Side-chain replacements in a nanobody against an oxidoreductase subunit

The target is the common gamma subunit of the pyruvate/ketoisovalerate oxidoreductases from Thermococcus kodakarensis.

Target sequence: MIEIRFHGRGGQGAVTAANILASAAFKEGKYVQAFPFFGVERRGAPVTAFTRIDDKPIRIKTQIYEPDVVVVLDPSLLDTVDVTAGLKDGGIVIVNTEKSKEEVLEKLKKKPGKLALVDATGIALEILGLPITNTAILGAVAKATGLVKLESVQEAIKETFSGALGEKNAKAAEEAFNKTVVYEL

Starting nanobody, numbered sequentially along the chain: QLQLVESGGGLVQAGGSMRLSCAASGSISLYRMGWHRQAPGKQRELVAAIRRDETDYDDSVKGRFTISRDNTKNTVYLQMNSLKVEDTAVYYCARAYLFSRNAWQYWGQGTQVTVSS

Structure prediction before any mutation:
Amino acid sequence: MIEIRFHGRGGQGAVTAANILASAAFKEGKYVQAFPFFGVERRGAPVTAFTRIDDKPIRIKTQIYEPDVVVVLDPSLLDTVDVTAGLKDGGIVIVNTEKSKEEVLEKLKKKPGKLALVDATGIALEILGLPITNTAILGAVAKATGLVKLESVQEAIKETFSGALGEKNAKAAEEAFNKTVVYEL
Amino acid sequence: QLQLVESGGGLVQAGGSMRLSCAASGSISLYRMGWHRQAPGKQRELVAAIRRDETDYDDSVKGRFTISRDNTKNTVYLQMNSLKVEDTAVYYCARAYLFSRNAWQYWGQGTQVTVSS
Repeated sequence: MIEIRFHGRGGQGAVTAANILASAAFKEGKYVQAFPFFGVERRGAPVTAFTRIDDKPIRIKTQIYEPDVVVVLDPSLLDTVDVTAGLKDGGIVIVNTEKSKEEVLEKLKKKPGKLALVDATGIALEILGLPITNTAILGAVAKATGLVKLESVQEAIKETFSGALGEKNAKAAEEAFNKTVVYEL
Repeated sequence: QLQLVESGGGLVQAGGSMRLSCAASGSISLYRMGWHRQAPGKQRELVAAIRRDETDYDDSVKGRFTISRDNTKNTVYLQMNSLKVEDTAVYYCARAYLFSRNAWQYWGQGTQVTVSS
């Protein structure tokens, strides 16, 4: 079982990202769960969403306290939230940022085993004309983790967003896949 | 970017034992780790694999070989007992993509194991 935690702010689509990842894994014959953090959402407040993936039926329904993978949709959260809280030793951190490896590592409370960086905001602005990062960052997830194929992510995106919007979001995920820099630490 | 370095190979008599080590330059704790071997003129084959507490063995080595790991040292081991001439091969350490059983992302250079009669 692999457990993924998404960090974003209210309105950034962390739950949508978690659901699309689950849908992509489901297309590949995996067992999946996706769910939000259950609590009171506040304007502009940090929010989390979760995905579980396994090749066996998932019987647990508990919150994810010890993730294998953390995905940061909003780099400003690195200043105010311990995004590595409960991260397993050798865990993976994926960050939407323009900052360097060194700048990001300085802000993490725990050193990951793998760090993946991509400017998903810049990619989304170029391809979508909007800073919508929740789909583009899934290209980085595919590259950094290998949990899902890029093609499965793109199919799940097109099922979520119809027409030209779906095609552009799928292209943004492909661009993020290509541009993600992965550091084995 | 990740380096895998095998050691512990060499010459051993049939019926003997040998322990292979694979040192990784980064974390192995989340990943399926595998030992593969390639005999002269044959295809590379998976010998043993480990992820967390789950181990898999090729039928030809079951009961003779034991895979283990030390996540604090980022090291994988292959204990080989009751060695046979047909175990002669280059042994490779590999790390899979996360959650993959069959897709190997990183490979070591290999270590020669030669079993003499």

Every structure and binding outcome here is a computed prediction, and none has been measured in the laboratory.

We begin with p.Leu30Ile in the binder's CDR1, where leucine rests against the target's Asp68, Gly90 and Gly91. Is this design predicted to bind worse than the starting nanobody, our baseline? No, it does better and becomes the baseline. Ile30 keeps Gly90 and trades the other contacts for target Ile92. Branching closer to the backbone may help it meet that hydrophobic strand residue.

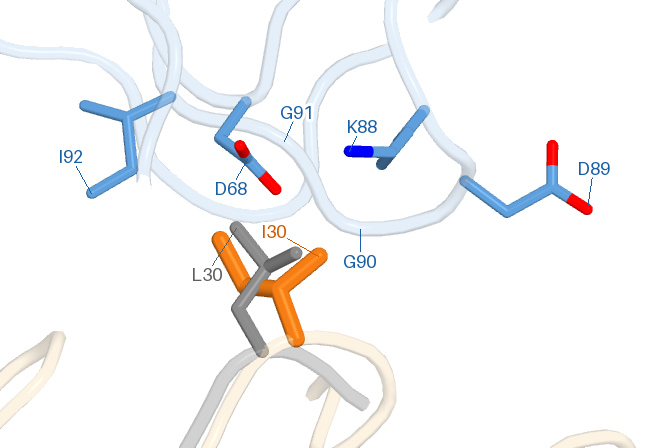
The p.Leu30Ile site, with the old side chain gray, the new one orange, and target residues including Asp68, Gly90 and Ile92 blue. Each close-up shows one of several predicted models, with close polar atoms joined by dashes; some don't hold up in repeat predictions, and the text doesn't count them.

In CDR3, Phe99 lies against the target's Ile2, Lys30, Ile53, Asp54, Asp55 and Leu147. Would p.Phe99Asp be expected to raise or lower binding? Neither; it is likely about the same, and the baseline stays. Asp99 gives up that packing and forms a salt bridge with target Lys30, near the like-charged Glu28. The bridge, with new contacts from binder Leu2 and Tyr97, may offset the lost ring.

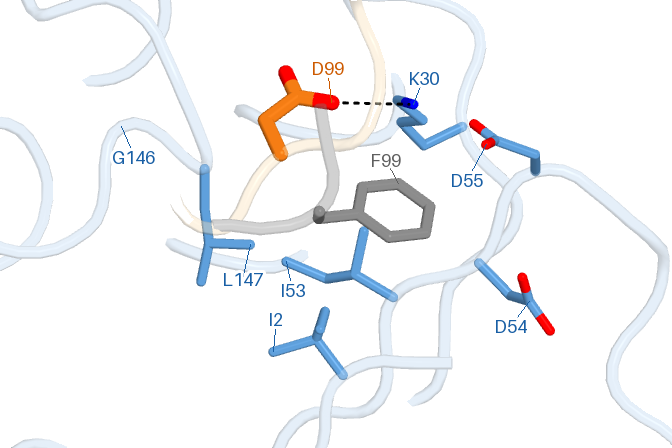
The p.Phe99Asp site with target Ile2, Lys30, Ile53 and Leu147.

Now take p.Tyr97Arg with p.Phe99Leu. Binder Tyr97 only grazes target Thr145, while Phe99 covers the patch around target Ile2 and Leu147. Is modelled binding lower or higher afterward? It is essentially the same, so the pair is not adopted. Arg97 forms a salt bridge with target Glu28 and a hydrogen bond to the Gly146 backbone, and Leu99 stays on the patch, but binder Tyr106 loses target Glu184. Gains and losses may cancel.

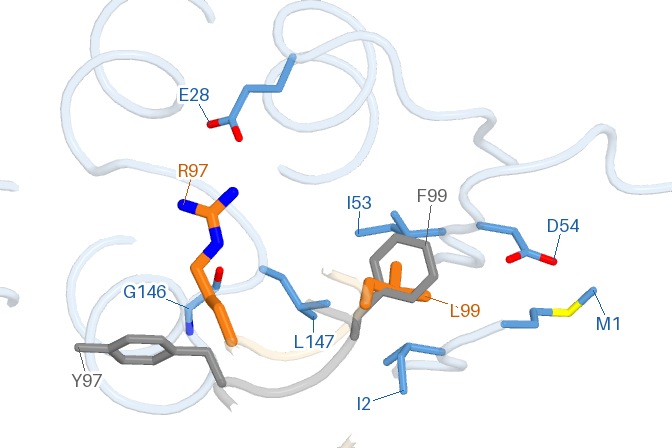
The p.Tyr97Arg and p.Phe99Leu sites with target Ile2, Glu28, Gly146 and Leu147.

Would p.Phe99Leu alone, exchanging the ring on that same patch, be worth keeping? Yes, predicted binding improves, and this is the new baseline. Leu99 retains the target's Ile2, Lys30, Ile53, Asp54 and Leu147, letting go of Asp55. The smaller hydrophobic side chain probably fits more comfortably, and the comparison suggests that Arg97 masks its benefit in the previous design.

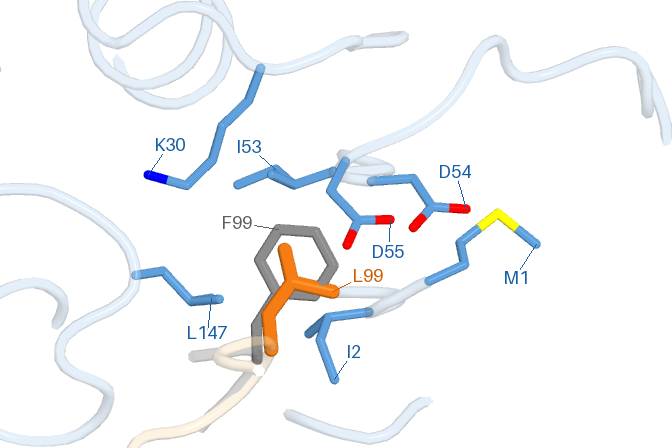
The p.Phe99Leu site with target Ile2, Lys30, Ile53, Asp54 and Leu147.

Binder Leu98 sits among the target's Ile2, Ile92, Thr145 and Leu147, beside the patch Leu99 covers. Would p.Leu98Phe with p.Leu99Tyr leave the nanobody binding any differently? Yes, it is predicted to bind more weakly. Phe98 keeps those neighbors and adds target Val69, but Tyr99 holds only Ile2 and Leu147, and binder Ile30 loses target Ile92. The rings may crowd the site, though neither can be blamed alone.

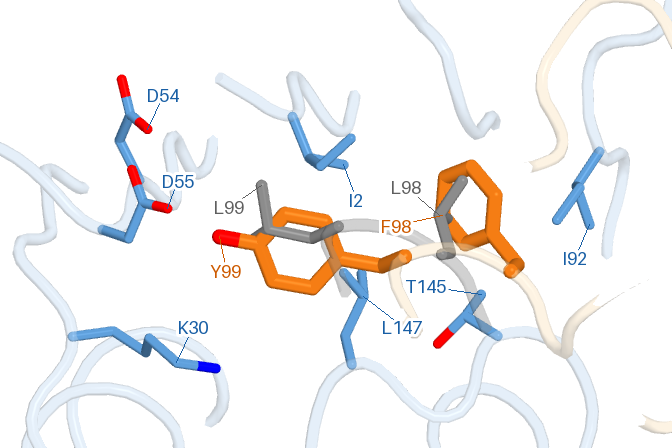
The p.Leu98Phe and p.Leu99Tyr sites with target Ile2, Ile92, Thr145 and Leu147.

Suppose p.Leu98Phe, in the same hydrophobic cluster, comes with p.Ser27Asn, whose serine brushes the target's Gly90, Gly113 and Leu185. Is this design worse than the baseline? Yes, its computed binding is far worse. The nanobody shifts: Asn27 hydrogen-bonds to target Asp89, Phe98 touches just Thr145 and Gly146, and binder Arg52 loses its salt bridge to target Asp68. A poorly fitting ring is plausible again, but Asn27 could contribute.

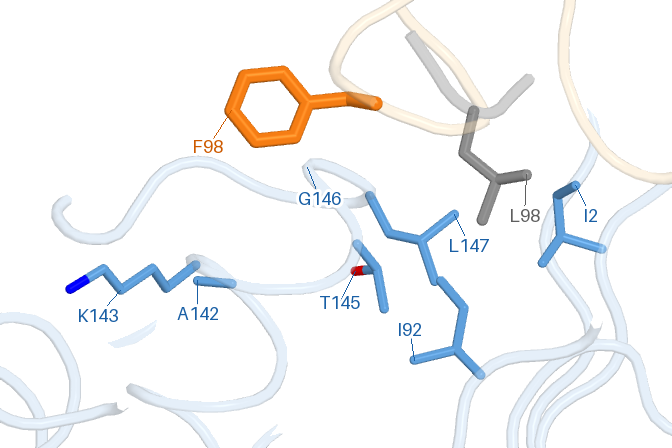
The p.Leu98Phe site with target Ile2, Ile92, Thr145 and Gly146.

Consider p.Ser29Ala, p.Glu54Asp and p.Gln105Glu together. In the baseline, Ser29 lightly touches target Asp89 and Gly90, while Glu54 and Gln105 have no lasting partner. Should we expect binding to rise or fall? It most likely rises, and all three enter the baseline. Glu105 forms a salt bridge with target Lys114, despite the nearby Glu184. Ala29 and Asp54 make little or no contact, so the bridge is the likeliest explanation, although no design isolates it.

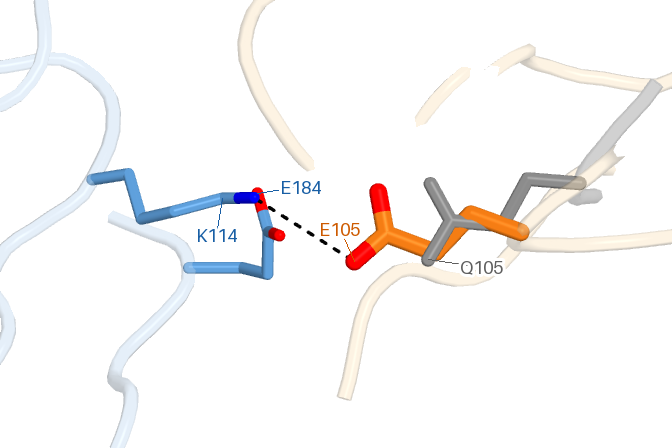
The p.Gln105Glu site with target Lys114 and Glu184.

Tyr31 in CDR1 only skims the target's Gly90, Ile92 and Lys114. Is predicted binding lower or higher after p.Tyr31Thr? Far lower, and the nanobody can no longer be placed reliably on the target. Such light contacts do not explain so large a loss. Perhaps the ring supports the shape of the binder's own loops.

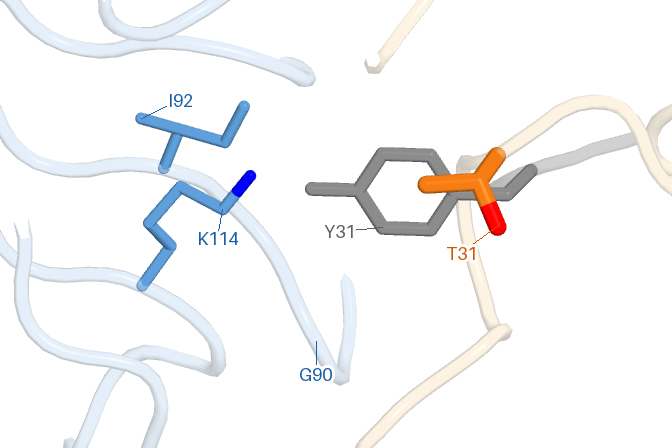
The p.Tyr31Thr site with target Gly90, Ile92 and Lys114.

Another design combines p.Gly26Tyr, p.Leu99Tyr and p.Tyr106Lys. Gly26 just reaches target Leu185, Leu99 occupies its hydrophobic patch, and Tyr106 leans on target Glu184 and hydrogen-bonds to it. Would this set be worth keeping? No, modelled binding declines steeply. No dependable arrangement of the complex emerges, so there are no new contacts to read. Added bulk and the loss of Tyr106 are both reasonable suspects.

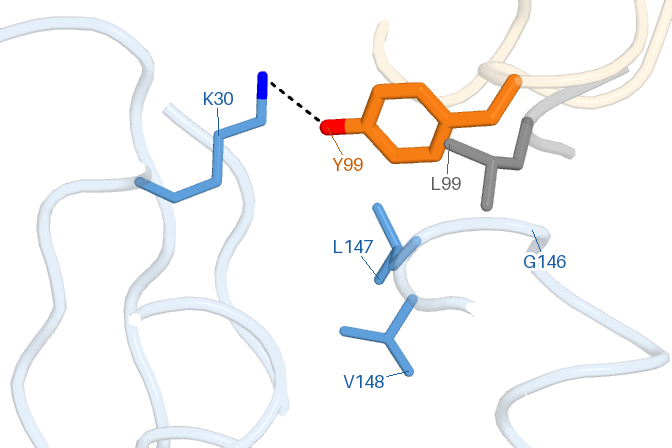
The p.Leu99Tyr site, with the old binder overlaid on the new pose, near target Lys30, Gly146 and Leu147.

With p.Leu99Glu, an acid takes the place of the leucine beside target Ile2, Lys30, Ile53, Asp54 and Leu147. Would the nanobody bind any differently? Yes, more weakly, according to the prediction. Glu99 loses those contacts and lies near target Glu28. Lost packing and charge repulsion probably both matter. Recall that aspartate here matches only phenylalanine, which leucine outperforms.

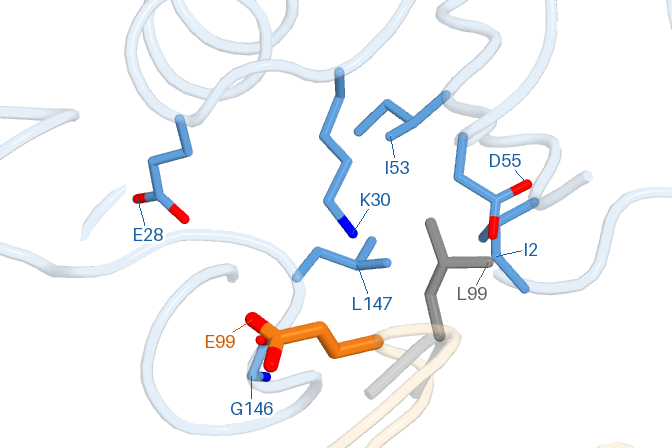
The p.Leu99Glu site with target Ile2, Glu28, Lys30 and Leu147.

Back in CDR1, Ile30 nestles against target Gly90 and Ile92. Is the p.Ile30Asn design worse at binding than the baseline? Yes, it is predicted to be far worse. Asn30 hydrogen-bonds to the backbone of target Asp89, while binder Leu98 loses target Ile92, Thr145 and Leu147. A hydrophobic residue at 30 seems to help seat CDR3 as well.

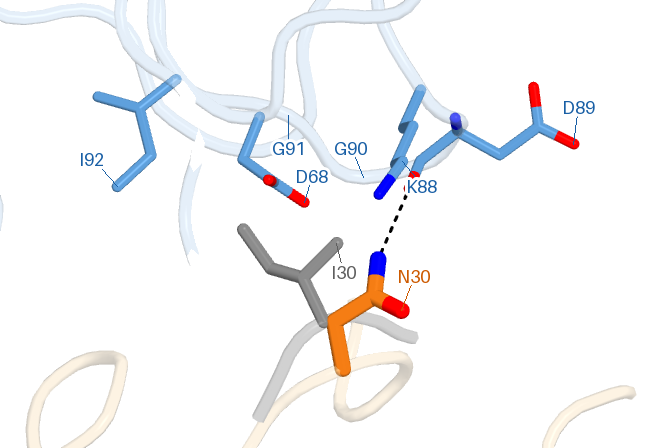
The p.Ile30Asn site with target Asp89, Gly90 and Ile92.

What about p.Leu99Ser, which puts a small polar group where leucine meets target Ile2, Ile53 and Leu147: would it raise or lower expected binding? Lower it, most likely. Ser99 makes a backbone hydrogen bond with target Lys30, but the packing is gone. Since serine is uncharged, losing the hydrophobic contact appears costly even without repulsion.

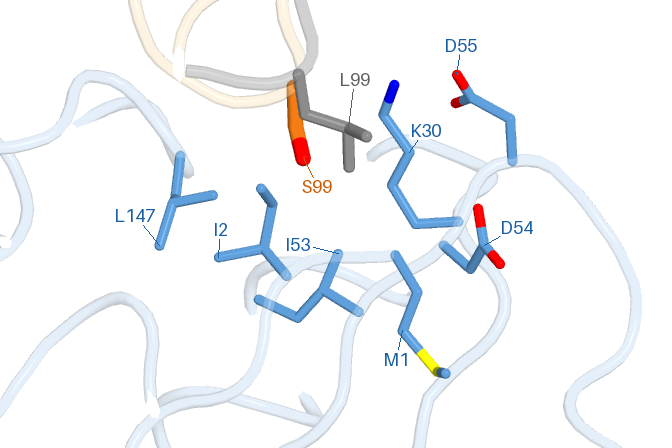
The p.Leu99Ser site with target Ile2, Lys30, Ile53 and Leu147.

Now p.Ser27Tyr, p.Arg52Gln and p.Leu98Thr alter every CDR. Ser27 sits at the edge near target Gly90, Arg52 pairs with target Asp68, and Leu98 fills its cluster while sharing a backbone-to-backbone hydrogen bond with target Thr145. Is computed binding lower or higher? Much lower, with no trustworthy placement of the binder. Removing a salt bridge while shrinking a hydrophobic anchor could account for this, but the replacements cannot be separated.

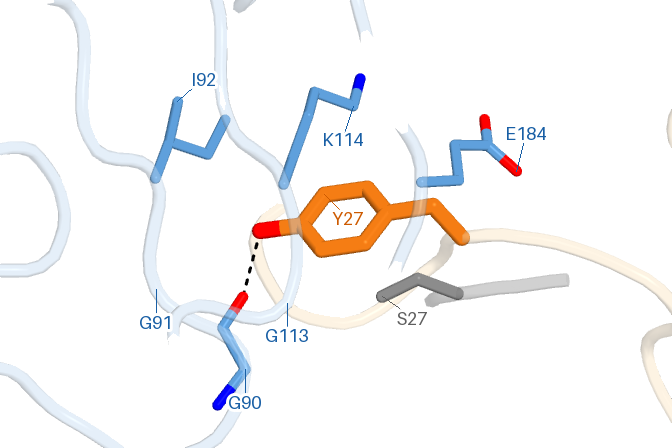
The p.Ser27Tyr site, with the old binder overlaid on the new pose, near target Gly90, Gly113 and Lys114.

Binder Arg101 makes a salt bridge with target Asp55, next to the patch under Leu99. If p.Leu99Tyr and p.Arg101Tyr were adopted, would they be worth keeping? No, predicted binding falls sharply. Tyr99 covers the patch and even hydrogen-bonds to target Asp54 and Asp55, while Tyr101 finds no stable partner. The missing bridge may outweigh those bonds, though tyrosine at 99 may carry its own cost.

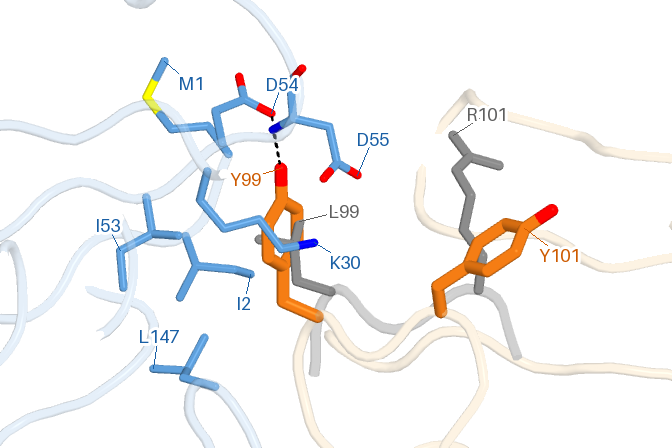
The p.Leu99Tyr and p.Arg101Tyr sites with target Ile2, Asp54, Asp55 and Leu147.

The replacement p.Ile30Leu restores the starting residue where isoleucine meets target Gly90 and Ile92. Would binding differ in the present baseline? Yes, it is modelled as weaker, so isoleucine stays. Leu30 keeps Gly90, but neither it nor binder Leu98 now rests on target Ile92. As in the first design, shape seems to matter along with hydrophobicity.

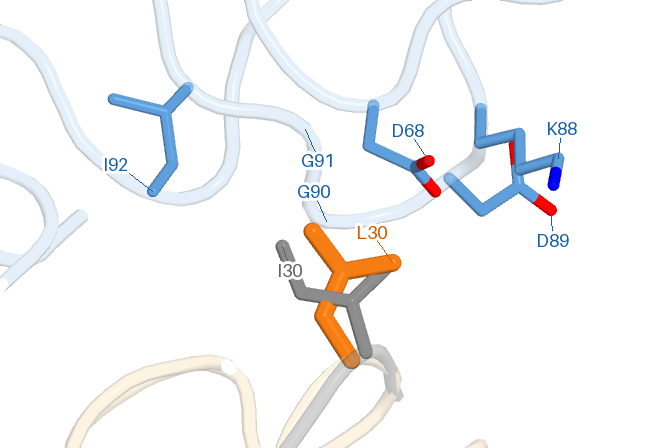
The p.Ile30Leu site with target Gly90, Gly91 and Ile92.

Take p.Arg51Tyr with p.Trp104Tyr. Arg51 in CDR2 has glancing contact with target Met1 and Ile2, and Trp104 in CDR3 has no consistent contact. Is predicted binding worse than the baseline's? No, it is slightly better, and both are carried forward. Tyr51 hydrogen-bonds to the backbone of target Met1, while Tyr104 stays unengaged. That bond may explain the small gain, although neither replacement is tested alone.

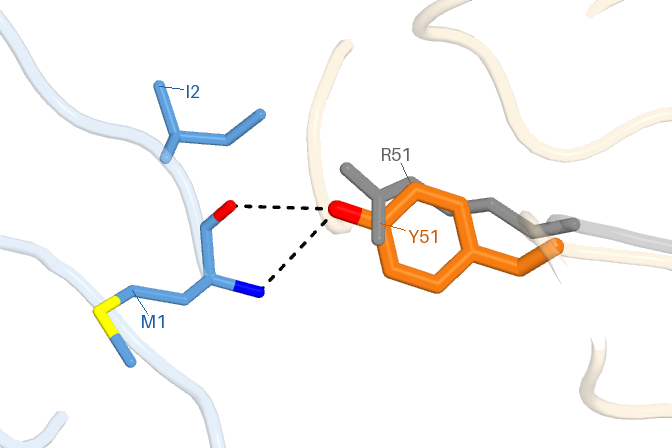
The p.Arg51Tyr site with target Met1 and Ile2.

Binder Tyr97 now lies against target Gly146. Would p.Tyr97Arg on its own be expected to raise or lower binding? Lower it, most likely by a large margin. Arg97 still touches Gly146, but binder Leu98 loses target Ile92 and its backbone bond to Thr145, and binder Leu2 loses target Glu184. The tyrosine may help hold its neighbor in position.

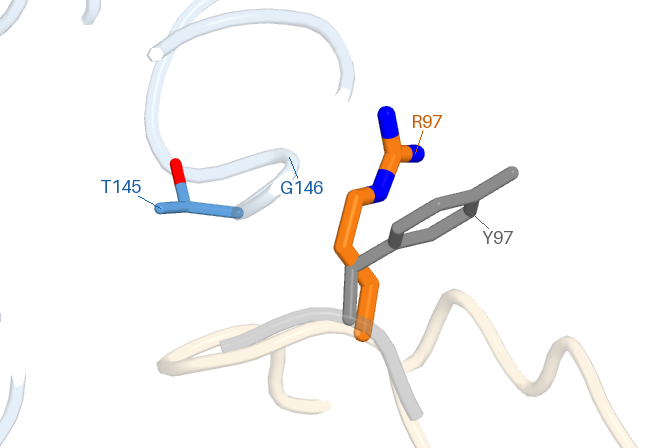
The p.Tyr97Arg site with target Thr145 and Gly146.

The pair p.Tyr97Asp and p.Leu98Met changes both the ring on target Gly146 and the leucine among target Ile2, Ile92, Thr145 and Leu147. Is predicted binding lower or higher? Far lower, and the binder's position is too uncertain to assign contacts. A short acid beside a flexible methionine may fail to preserve the loop's fit, but either could be responsible.

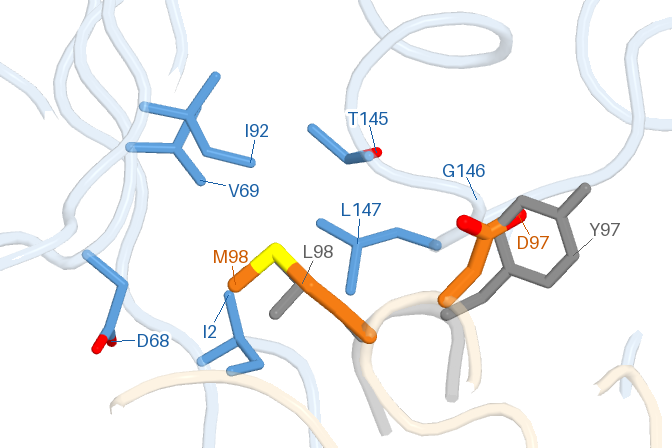
The p.Tyr97Asp and p.Leu98Met sites with target Ile2, Ile92, Thr145 and Gly146.

The best design overall carries p.Ser29Ala, p.Leu30Ile, p.Arg51Tyr, p.Glu54Asp, p.Phe99Leu, p.Trp104Tyr and p.Gln105Glu. It is predicted to bind far better than the starting nanobody, with moderate confidence in the modelled interface.

Its sequence: QLQLVESGGGLVQAGGSMRLSCAASGSIAIYRMGWHRQAPGKQRELVAAIYRDDTDYDDSVKGRFTISRDNTKNTVYLQMNSLKVEDTAVYYCARAYLLSRNAYEYWGQGTQVTVSS

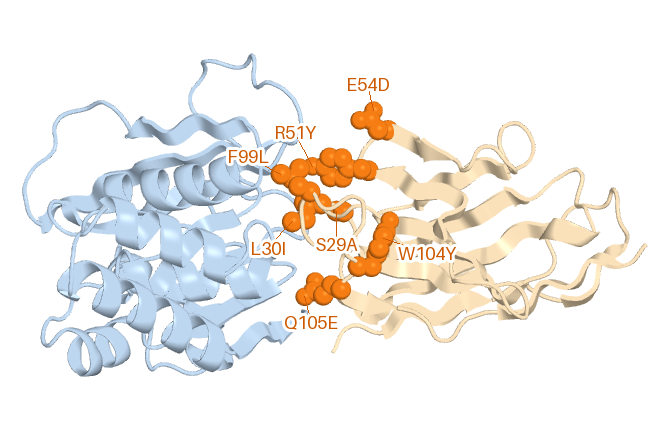
The whole final complex, with the target pale blue, the binder pale orange, and side chains that differ from the start as orange spheres.

So what does this target want from a binder? The predictions favor a core of medium-sized aliphatic side chains: isoleucine at binder position 30 against target Ile92, leucine at 98 among target Ile2, Ile92, Thr145 and Leu147, and leucine at 99 over target Ile2, Ile53 and Leu147. They also favor keeping the binder's Tyr31 and Tyr97, which matter more than their modest contacts suggest.

Around that core, the favored design pairs charges: binder Arg52 with target Asp68, binder Arg95 with target Glu184, binder Arg101 with target Asp55, and binder Glu105 with target Lys114. The binder's Tyr51 and Tyr106 add hydrogen bonds to target Met1 and Glu184, respectively. None of these polar positions is varied alone, so their individual worth is less certain.

The predictions argue against polar or acidic residues in place of the binder's Ile30 or Leu99, against arginine at 97, and against threonine at 31. Designs that introduce aromatic rings at 98 or 99, or give up a bridging arginine, also fare poorly, though always with other replacements alongside. A new hydrogen bond seems a poor trade here whenever it costs the hydrophobic fit.